User: The target is a GAF domain-containing protein from Bacteria.
Target sequence: MQQHTSINYSDKTKFYKELHSEAEGLAEKEWFVNLANFSALLKQHLPEINWVGFYLLHNNELLLSSFQGLPACTRIAIGKGVCGTAAKTLQTQLVADVDQFPGHIVCDAASKSEIVVPLIHNGKLLGVLDVDAPVLNRFDSEDQKGLQGLVQILISKTVWPDRFA
Starting binder, the first template: NKKEKEEEMEKALENFEDNIEAVIEQMIAVFKAFEEDGDMDADERLKYAKFYENQLKKVKKDFLEKLKKLQ

The two are predicted to dock like this:
């Protein structure tokens, strides 16, 4: 196991710069390894989150992959919920209050706010990164930029299959 | 001190602009993607419009609270 380092979240710019450095050092070629370790890295360092993980595009729906937290929804339709909306729009969805999001899918009642970042490689949707928090308004534009940067590291360091099993 | 307050004001304005831009970009992407596919009826259009209005109100509220602290 790699040695953990405490990263101060109070300065989000510095926090994400250090997080990105750790992610670059952690990354391997194998996609399933990276999804597992990046989920763990995010759960380790992000304060006040209850779930973080990935859904992968499989047969035109999002299928649960590696995550940290309680068991979650297994399949999410494109265009449904925050994750499905991020997949359909190919844009990050930053949601201050999930109970106000049209068509929100409740996988864990403890989740109050959420950010979902699409994984896009060469114009093709691979899946999404999903982060849930048990408090309202947990994420802002600095988190969006930081998580988008982390996803770019994941995309660039990983050898991706033509399709997931 | 005056320099520290100026730097905090500049950061607050930048964060406000970035947060507003994020909400607007997300809203536009939703309307474009769902309207183009015919997946959004009038009721859903109003629900999304209200959702993004509330997101913008939260960004404004947070910014105003920050300004009050920067006296």
């Amino acid at each position: 196991m790699q040695q953990h380092t405490s990263i101060n979240y109070s300065d989000k710019t510095k926090f994400y710069k250090e997080l990105h450095s750790e992610a670059e050092g952690l990354a391997e070629k194998e996609w399933f390894v990276n999804l597992a370790n990046f989920s763990a890295l995010l759960k380790q360092h992000l304060p006040e989150i209850n779930w973080v993980g990935f859904y992968l595009l499989h047969n035109n729906e999002l299928l649960l992959s590696s995550f940290q937290g309680l068991p979650a929804c297994t399949r999410i339709a494109i265009g449904k919920g925050v994750c499905g909306t991020a997949a359909k729009t190919l844009q990050t969805q930053l949601v201050a209050d999930v109970d106000q999001f049209p068509g929100h899918i409740v996988c864990d009642a403890a989740s109050k706010s959420e950010i979902v970042v699409p994984l896009i490689h060469n114009g093709k949707l691979l899946g999404v990164l999903d982060v849930d928090a048990p408090v309202l308004n947990r994420f802002d534009s600095e988190d969006q930029k930081g998580l988008q940067g982390l996803v770019q590291i994941l995309i660039s360091k990983t050898v991706w299959p033509d399709r997931f099993a | 001190n005056k320099k520290e307050k100026e730097e905090e004001m500049e950061k607050a304005l930048e964060n406000f602009e970035d947060n507003i831009e994020a909400v607007i970009e997300q809203m536009i992407a939703v309307f474009k993607a769902f309207e183009e596919d015919g997946d959004m009826d009038a009721d859903e259009r109003l629900k999304y419009a209200k959702f993004y209005e509330n997101q913008l109100k939260k960004v404004k509220k947070d910014f105003l609270e920050k300004l009050k602290k920067l006296q």
Structures and outcomes here are a prediction model's reading of the interface, not laboratory measurements.
In the template, F51 on helix 2 packs against the target's V95, Q100, F101 and P102, and D62, further along that helix, hydrogen-bonds to the target's N137. Suppose F51H and D62Y were present. Would this binder become a poorer binder of the target?

Advisor: Yes, a far poorer one, by prediction. The model no longer settles on a trustworthy placement, so there are no new contacts to read. Histidine is smaller and more polar than phenylalanine, which probably suits that greasy patch less well, but D62Y came along too and may share the blame. The template stays as it was.

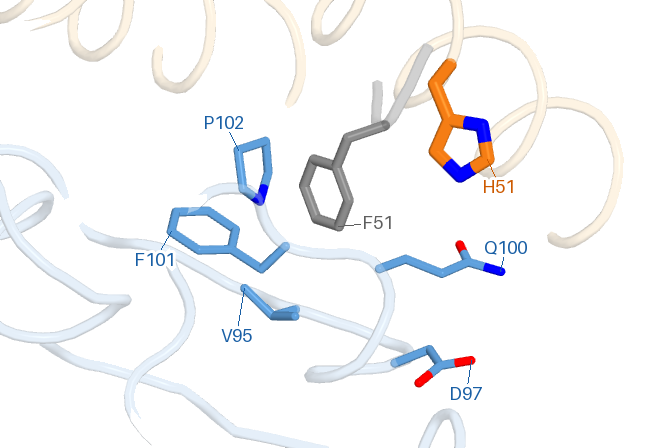
F51H laid onto the earlier design's pose, with the old side chain gray, the new one orange and the target's V95, D97, Q100, F101 and P102 blue. Here and below, any dashes link polar atoms that lie close in one sampled model; the description keeps to bonds found in a majority of the models.

User: Next, V30A, K47W and Y52F. V30 on helix 1 only grazes the target's T85, T89 and Q93; on helix 2, K47 packs against P102 and Y52 hydrogen-bonds to Q93. Quick sanity check on the trio: gain, loss, or wash?

Advisor: Loss, and a large one in the predictions. Again the pose can't be trusted, so the new side chains' contacts are unknown. Phenylalanine lacks tyrosine's hydroxyl and could not keep the bond to Q93, but nothing shows which of the three mutations matters most. The template is unchanged.

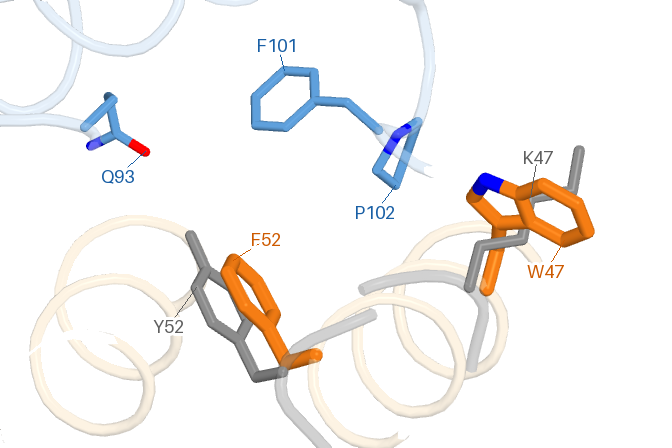
K47W and Y52F, with the target's Q93, F101 and P102.

User: Now A29N, Y48L and Y52L. A29 on helix 1 packs against the target's T89 and Q91, Y48 on helix 2 covers F101 and P102, and Y52 bonds to Q93. Is this variant a poorer binder of the target than the template?

Advisor: Yes, a much poorer binder, as predicted. No reliable pose comes back. Leucine has neither an aromatic ring nor a hydroxyl, so Y48L and Y52L likely give up something at both places, while A29N adds bulk and polarity at a small residue. The three can't be separated, and the template stands.

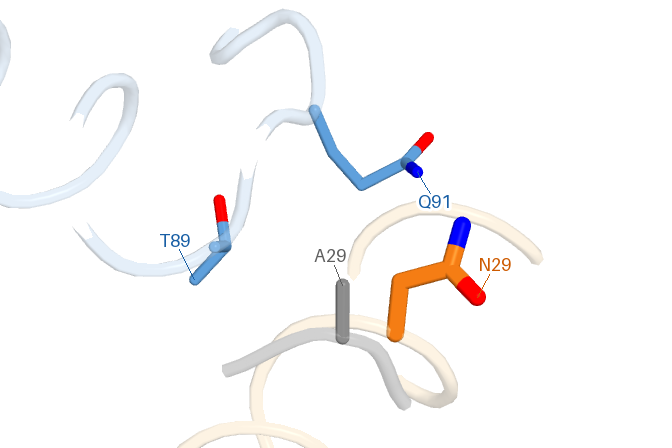
A29N, with the target's T89 and Q91.

User: Take D18P, D39E and K47R. D18 on helix 1 forms a salt bridge with the target's K145, D39 in the loop forms one with K88, and K47 on helix 2 packs against P102. Is this variant a weaker or stronger partner for the target?

Advisor: Weaker, it appears from the modelling. E39 keeps the salt bridge to K88 and R47 still packs against P102, but P18 merely grazes S141. Binder residue Q26 also loses its packing on T92 and its bond to Q144. Proline tends to disrupt helices, so D18P is the likeliest culprit, though it wasn't tested alone. The template holds.

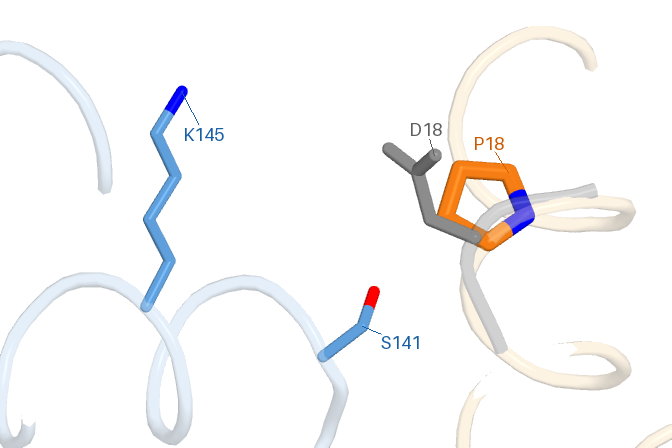
D18P, with the target's S141 and K145.

User: A33M and F51H, then. A33 on helix 1 packs against the target's K88 and T89; F51 sits on V95, Q100, F101 and P102. Is this pair expected to be affinity-enhancing or affinity-reducing?

Advisor: Expected to be reducing, strongly. The model is again unsure where the binder sits, so no new contacts can be described. F51H has now appeared in two large predicted losses with different partners, which casts suspicion on it, but the much larger methionine at 33 could also contribute. The template doesn't change.

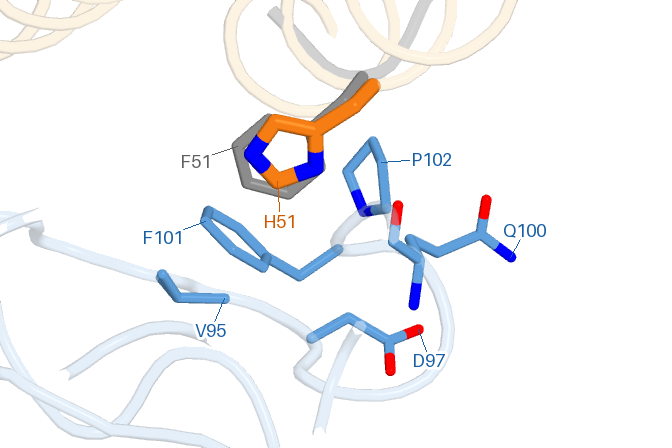
F51H, with the target's V95, D97, Q100, F101 and P102.

User: Consider N1G, D43K and Y48W. N1, at the start of the chain, and D43 on helix 2 have no steady contact with the target; Y48 packs against F101 and P102. Would you expect these mutations to loosen this binder's hold on the target?

Advisor: No, the prediction is that they tighten it. W48 still packs against F101 and P102, while G1 and K43 still touch nothing steadily. Tryptophan's larger aromatic surface may suit that patch, though the trio was judged together. Y52 loses its bond to Q93, so that bond seems dispensable here. All three mutations are carried into the new template.

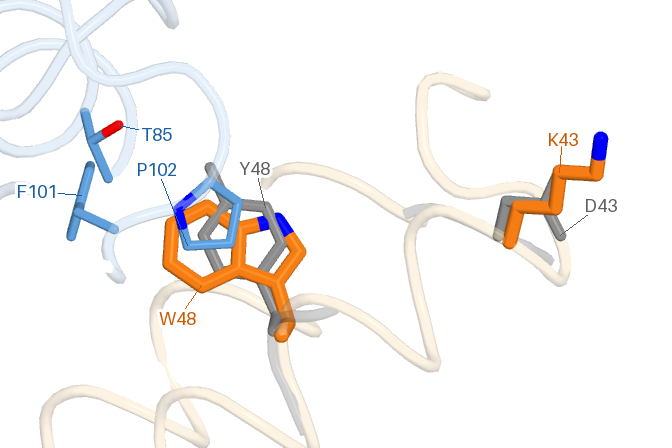
Y48W and D43K, with the target's T85, F101 and P102.

User: On that new template, E25R and F34I. Both sit on helix 1: E25 just brushes the target's Q91, and F34 packs against G79, T85 and K88. Suppose both were present. Would this binder become a poorer binder of the target?

Advisor: Yes, a poorer one, the model predicts. R25 still only brushes Q91, but I34 makes no steady contact. Nearby, A33 no longer packs on T89, D37 no longer packs on K88, and D39 loses its salt bridge to K88. Isoleucine is smaller and not aromatic, which probably leaves the spot underfilled. The template remains.

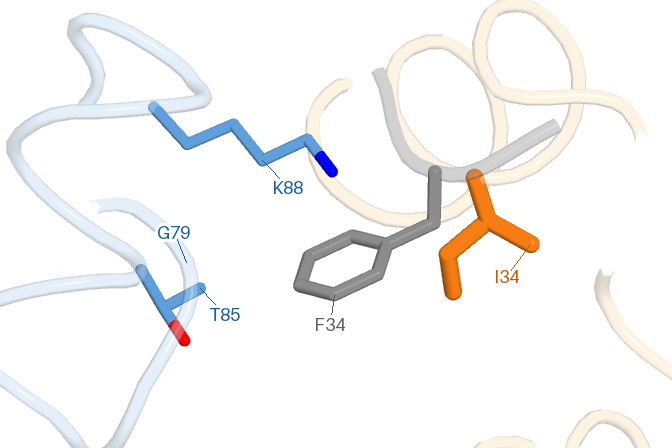
F34I, with the target's G79, T85 and K88.

User: A33D and E44L: A33 packs against the target's K88 and T89, while E44 on helix 2 lightly touches P102. Quick sanity check: gain, loss, or wash?

Advisor: Loss, according to the predictions. D33 keeps T89 but drops its packing on K88, as does D37, and L44 touches P102 as lightly as before. An acid near a lysine sounds favorable, so charge alone doesn't account for the result, and these contacts explain it only in part. The template is kept.

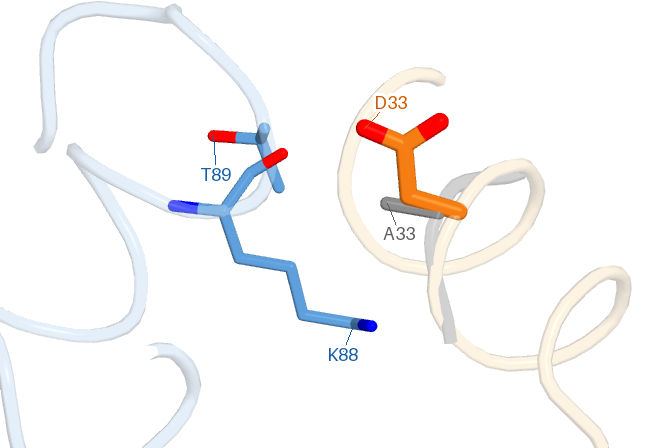
A33D, with the target's K88 and T89.

User: What about Q26N with K58M? Q26 on helix 1 packs against the target's Q93 and L94, and its side chain hydrogen-bonds to L94's backbone. K58 on helix 2 barely reaches N137. Is this variant a poorer binder of the target than the template?

Advisor: No, an equivalent binder, as far as the model can tell. N26 bonds to T92's backbone and to Q93 instead, and M58 packs against A96, L136 and N137. Elsewhere, binder N54 loses its contacts with Q100. Asparagine is shorter but still polar, so hydrogen bonding at 26 may survive in altered form. Neither mutation is carried forward.

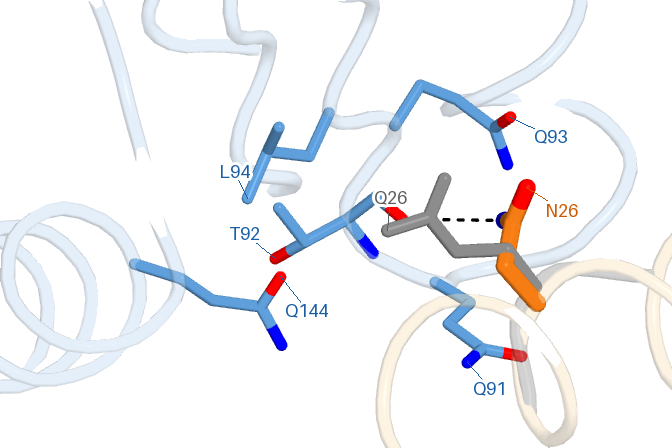
Q26N, with the target's Q91, T92, Q93, L94 and Q144.

User: K58M again, now with D37V and D39Q. D37 at the end of helix 1 and D39 in the loop both form salt bridges with the target's K88. Is this variant a weaker or stronger partner for the target?

Advisor: Apparently neither, by prediction. V37 and Q39 only skim K88, since neither carries the charge a salt bridge needs. M58 again packs against A96, L136 and N137, and that greasy contact may offset the lost charge pairs. The template still has D37, D39 and K58.

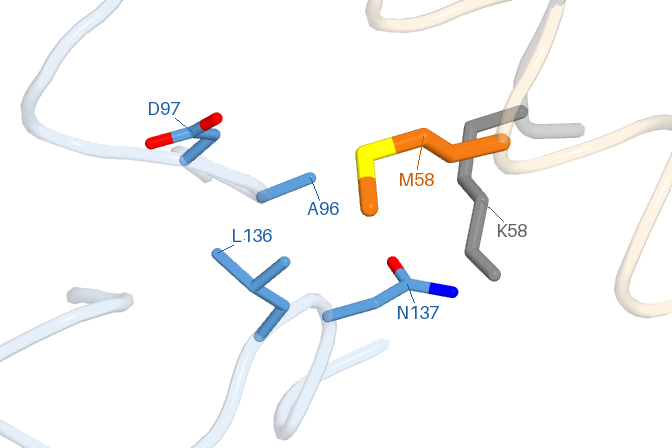
K58M, with the target's A96, D97, L136 and N137.

User: N19Q and Q26V, both on helix 1. N19 hydrogen-bonds to the target's S141, side chain and backbone alike; Q26 packs on Q93 and L94 and bonds to L94's backbone. Is this pair expected to be affinity-enhancing or affinity-reducing?

Advisor: Expected to be reducing, by a wide margin. Q19 packs on S141 without the hydrogen bonds, and V26 only skims Q91, T92 and Q93. Valine's side chain cannot hydrogen-bond, which plausibly hurts at 26, but the two losses arrive together. The template is untouched.

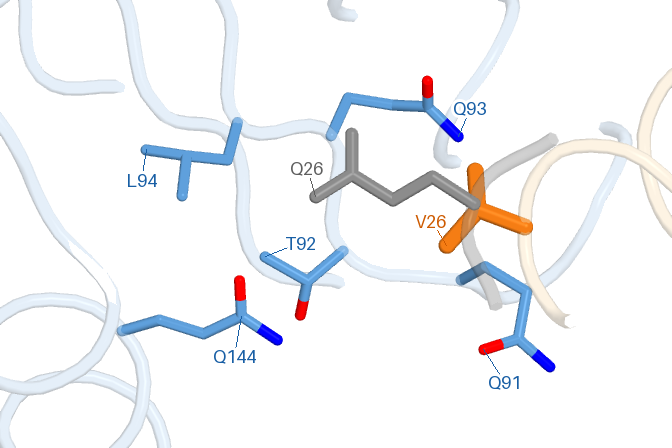
Q26V, with the target's Q91, T92, Q93, L94 and Q144.

User: A22V with K58M. A22 on helix 1 hardly touches the target's Q144, and K58 hardly touches N137. Would you expect the pair to loosen this binder's hold on the target?

Advisor: No, it's predicted to tighten it. V22 packs against L94, S141 and Q144, and M58 against A96, L136 and N137. Both replacements offer more nonpolar surface to the target, a likely reason for the gain, which outweighs the loss of D18's salt bridge to K145. K58M came out level in two other combinations, so it doesn't earn the credit alone. Both mutations join the template.

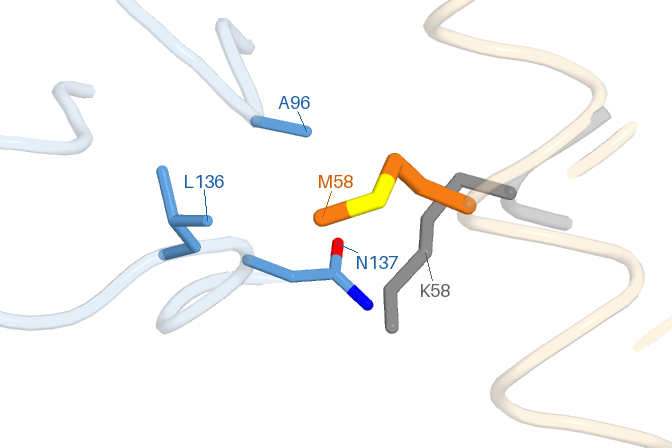
K58M, with the target's A96, L136 and N137.

User: On this template, V30T, F34R and F51M. V30 grazes the target's T85, T89 and Q93; F34 packs on G79, T85 and K88; F51 packs on V95, Q100, F101 and P102. Suppose all three were present. Would this binder become a poorer binder of the target?

Advisor: Yes, a poorer one in the model's view. T30 grazes the same residues. R34 trades packing for hydrogen bonds to T85 and G79's backbone, and M51 keeps Q100, F101 and P102 but loses V95. Two aromatic rings are gone, which probably costs packing, though the shares are unknown. The template stays put.

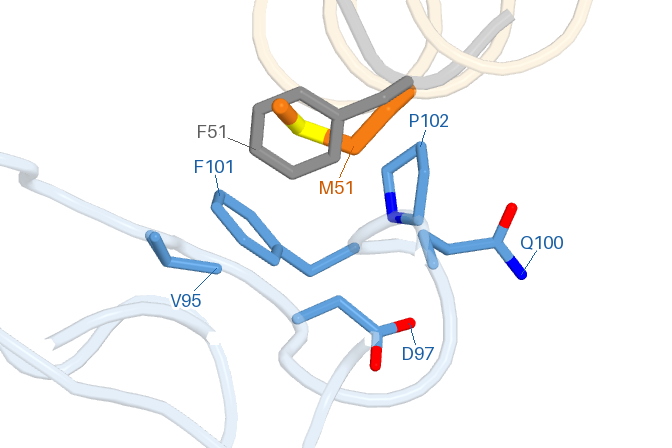
F51M, with the target's V95, D97, Q100, F101 and P102.

User: D18A, N19R and Q26M, all on helix 1. D18 now only brushes the target's S141, N19 hydrogen-bonds to S141, and Q26 packs on Q93 and L94 with a bond to L94's backbone. Quick sanity check: gain, loss, or wash?

Advisor: Loss, the model suggests. A18 brushes S141 as before, R19 packs on L94 and D140, and M26 packs only on Q93. The hydrogen bonds from 19 and 26 are gone, and the new packing apparently doesn't make up for them. The template is retained.

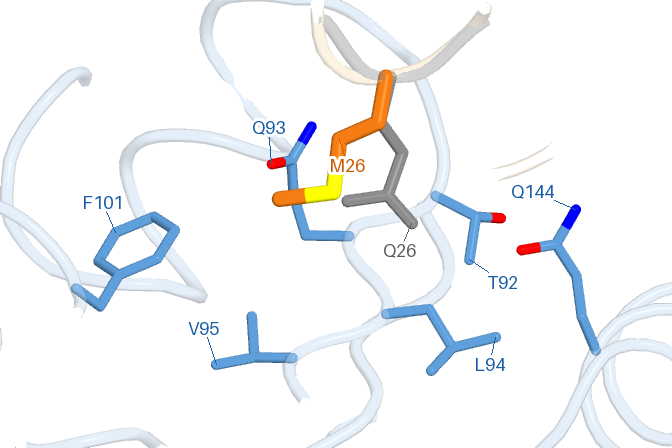
Q26M, with the target's T92, Q93, L94, V95, F101 and Q144.

User: A29S and K61Q: A29 on helix 1 packs against the target's Q91, and K61 on helix 2 has no steady contact. Is this variant a poorer binder of the target than the template?

Advisor: No, an equivalent binder by prediction. S29 packs on T89 as well as Q91, and Q61 still touches nothing steadily. Serine is nearly as small as alanine, so it probably fits without disturbing much. The template keeps A29 and K61.

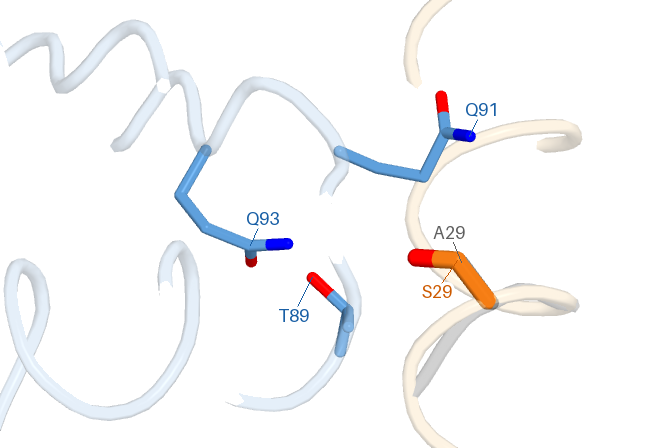
A29S, with the target's T89, Q91 and Q93.

User: D39E and L46E. D39 in the loop pairs with the target's K88, while L46 on helix 2 has no steady contact. Is this variant a weaker or stronger partner for the target?

Advisor: Much weaker, it appears from the prediction, with no dependable pose to inspect. E39 kept its salt bridge in an earlier variant, so L46E is the stronger suspect: swapping a greasy residue for a charged one may upset the binder's own packing. That remains a guess, and the template is unaltered.

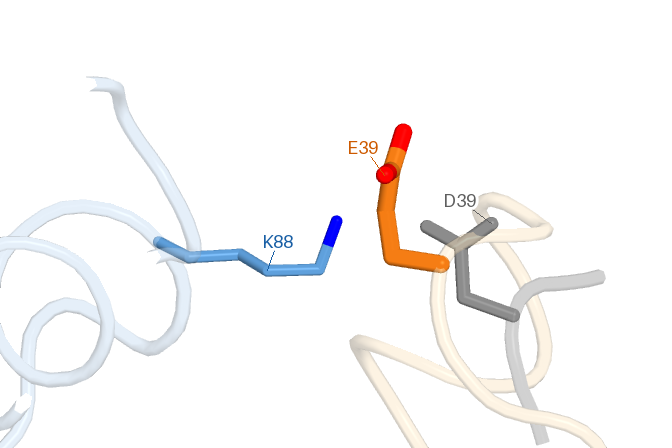
D39E laid onto the earlier design's pose, with the target's K88.

User: N15L, F63Y and K69E. N15 on helix 1 hydrogen-bonds to the target's D140; F63 and K69 on helix 2 have no steady contact. Is the trio expected to be affinity-enhancing or affinity-reducing?

Advisor: Expected to be neither. L15 gives up the bond to D140 and packs on E142 instead, while Y63 and E69 remain without steady contacts. One modest contact seems to replace another at 15. The template carries on without these mutations.

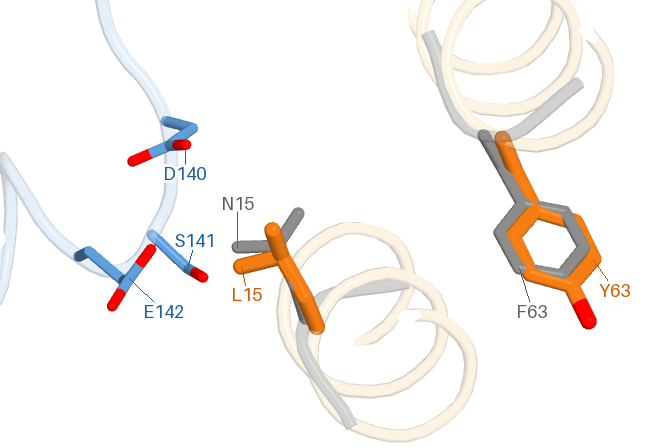
N15L and F63Y, with the target's D140, S141 and E142.

User: A29S once more, this time with F63Y. A29 packs on the target's Q91, and F63 touches nothing steadily. Would you expect the pair to loosen this binder's hold on the target?

Advisor: No, the predicted hold is unchanged. S29 again packs on both T89 and Q91, and Y63 stays out of steady contact. Both are small chemical changes, which fits the flat result. The template is as before.

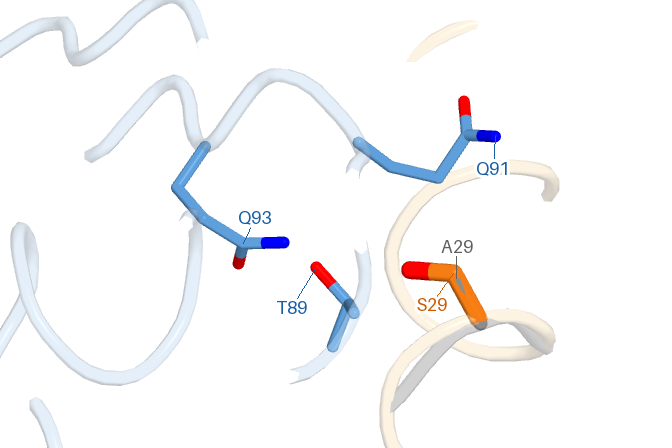
A29S, with the target's T89, Q91 and Q93.

User: E25P, Q26W and W48L. E25 has no steady contact now, Q26 packs on the target's Q93 and L94 and bonds to L94's backbone, and W48 packs on F101 and P102. Suppose all three were present. Would this binder become a poorer binder of the target?

Advisor: Yes, a far poorer one, by prediction, and the pose is too uncertain to describe. Proline within helix 1, a bulky ring replacing a polar side chain at 26, and a lost aromatic at 48 are each plausible causes, with no way to divide the blame. The template survives.

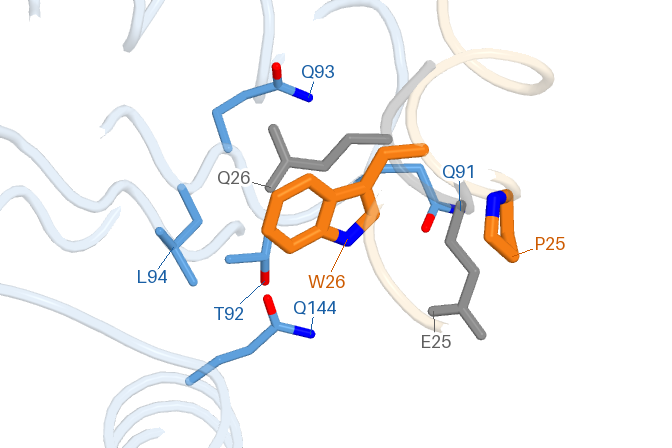
Q26W and E25P, with the target's Q91, T92, Q93, L94 and Q144.

User: So which design is the overall best, and what does this target want from a binder?

Advisor: The best is the template with N1G, A22V, D43K, Y48W and K58M, predicted to bind better than the start.
Final sequence: GKKEKEEEMEKALENFEDNIEVVIEQMIAVFKAFEEDGDMDAKERLKWAKFYENQLKMVKKDFLEKLKKLQ

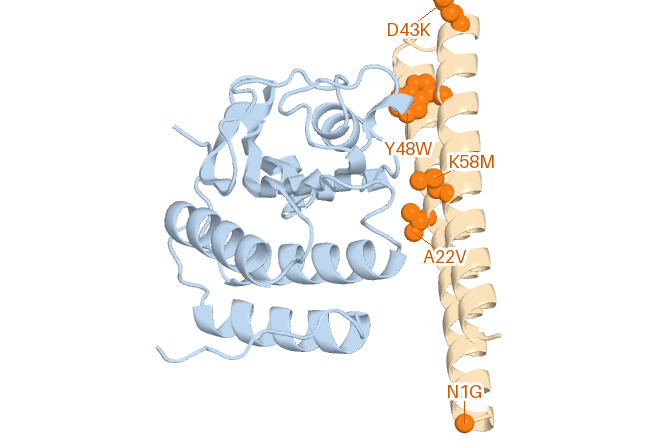
The whole final complex, target pale blue and binder pale orange, with the side chains that differ from the start as orange spheres.

The predictions favor aromatic side chains at 48 and 51, against the target's F101 and P102, and at 34, against G79, T85 and K88. Every replacement that removed one of those rings sat in a losing variant, though never alone. At 19, asparagine's hydrogen bonds to S141 look worth keeping. Position 26 favors a polar side chain that can reach the Q93 and L94 strand: asparagine held level alongside K58M, while valine, methionine and tryptophan all appeared in losses. Nonpolar side chains at 22 and 58 add packing, and together they accompany a gain.

Position 29 accepts alanine or serine, and alanine is the safest choice seen at 33. Acids at 37 and 39 pair with K88, but losing both was tolerated alongside K58M, so they look helpful rather than essential. Position 15 is forgiving. What to avoid, with the doubt that comes from mutations tested together, is proline within helix 1, a charge at 46, and the loss of aromatic surface facing F101 and P102.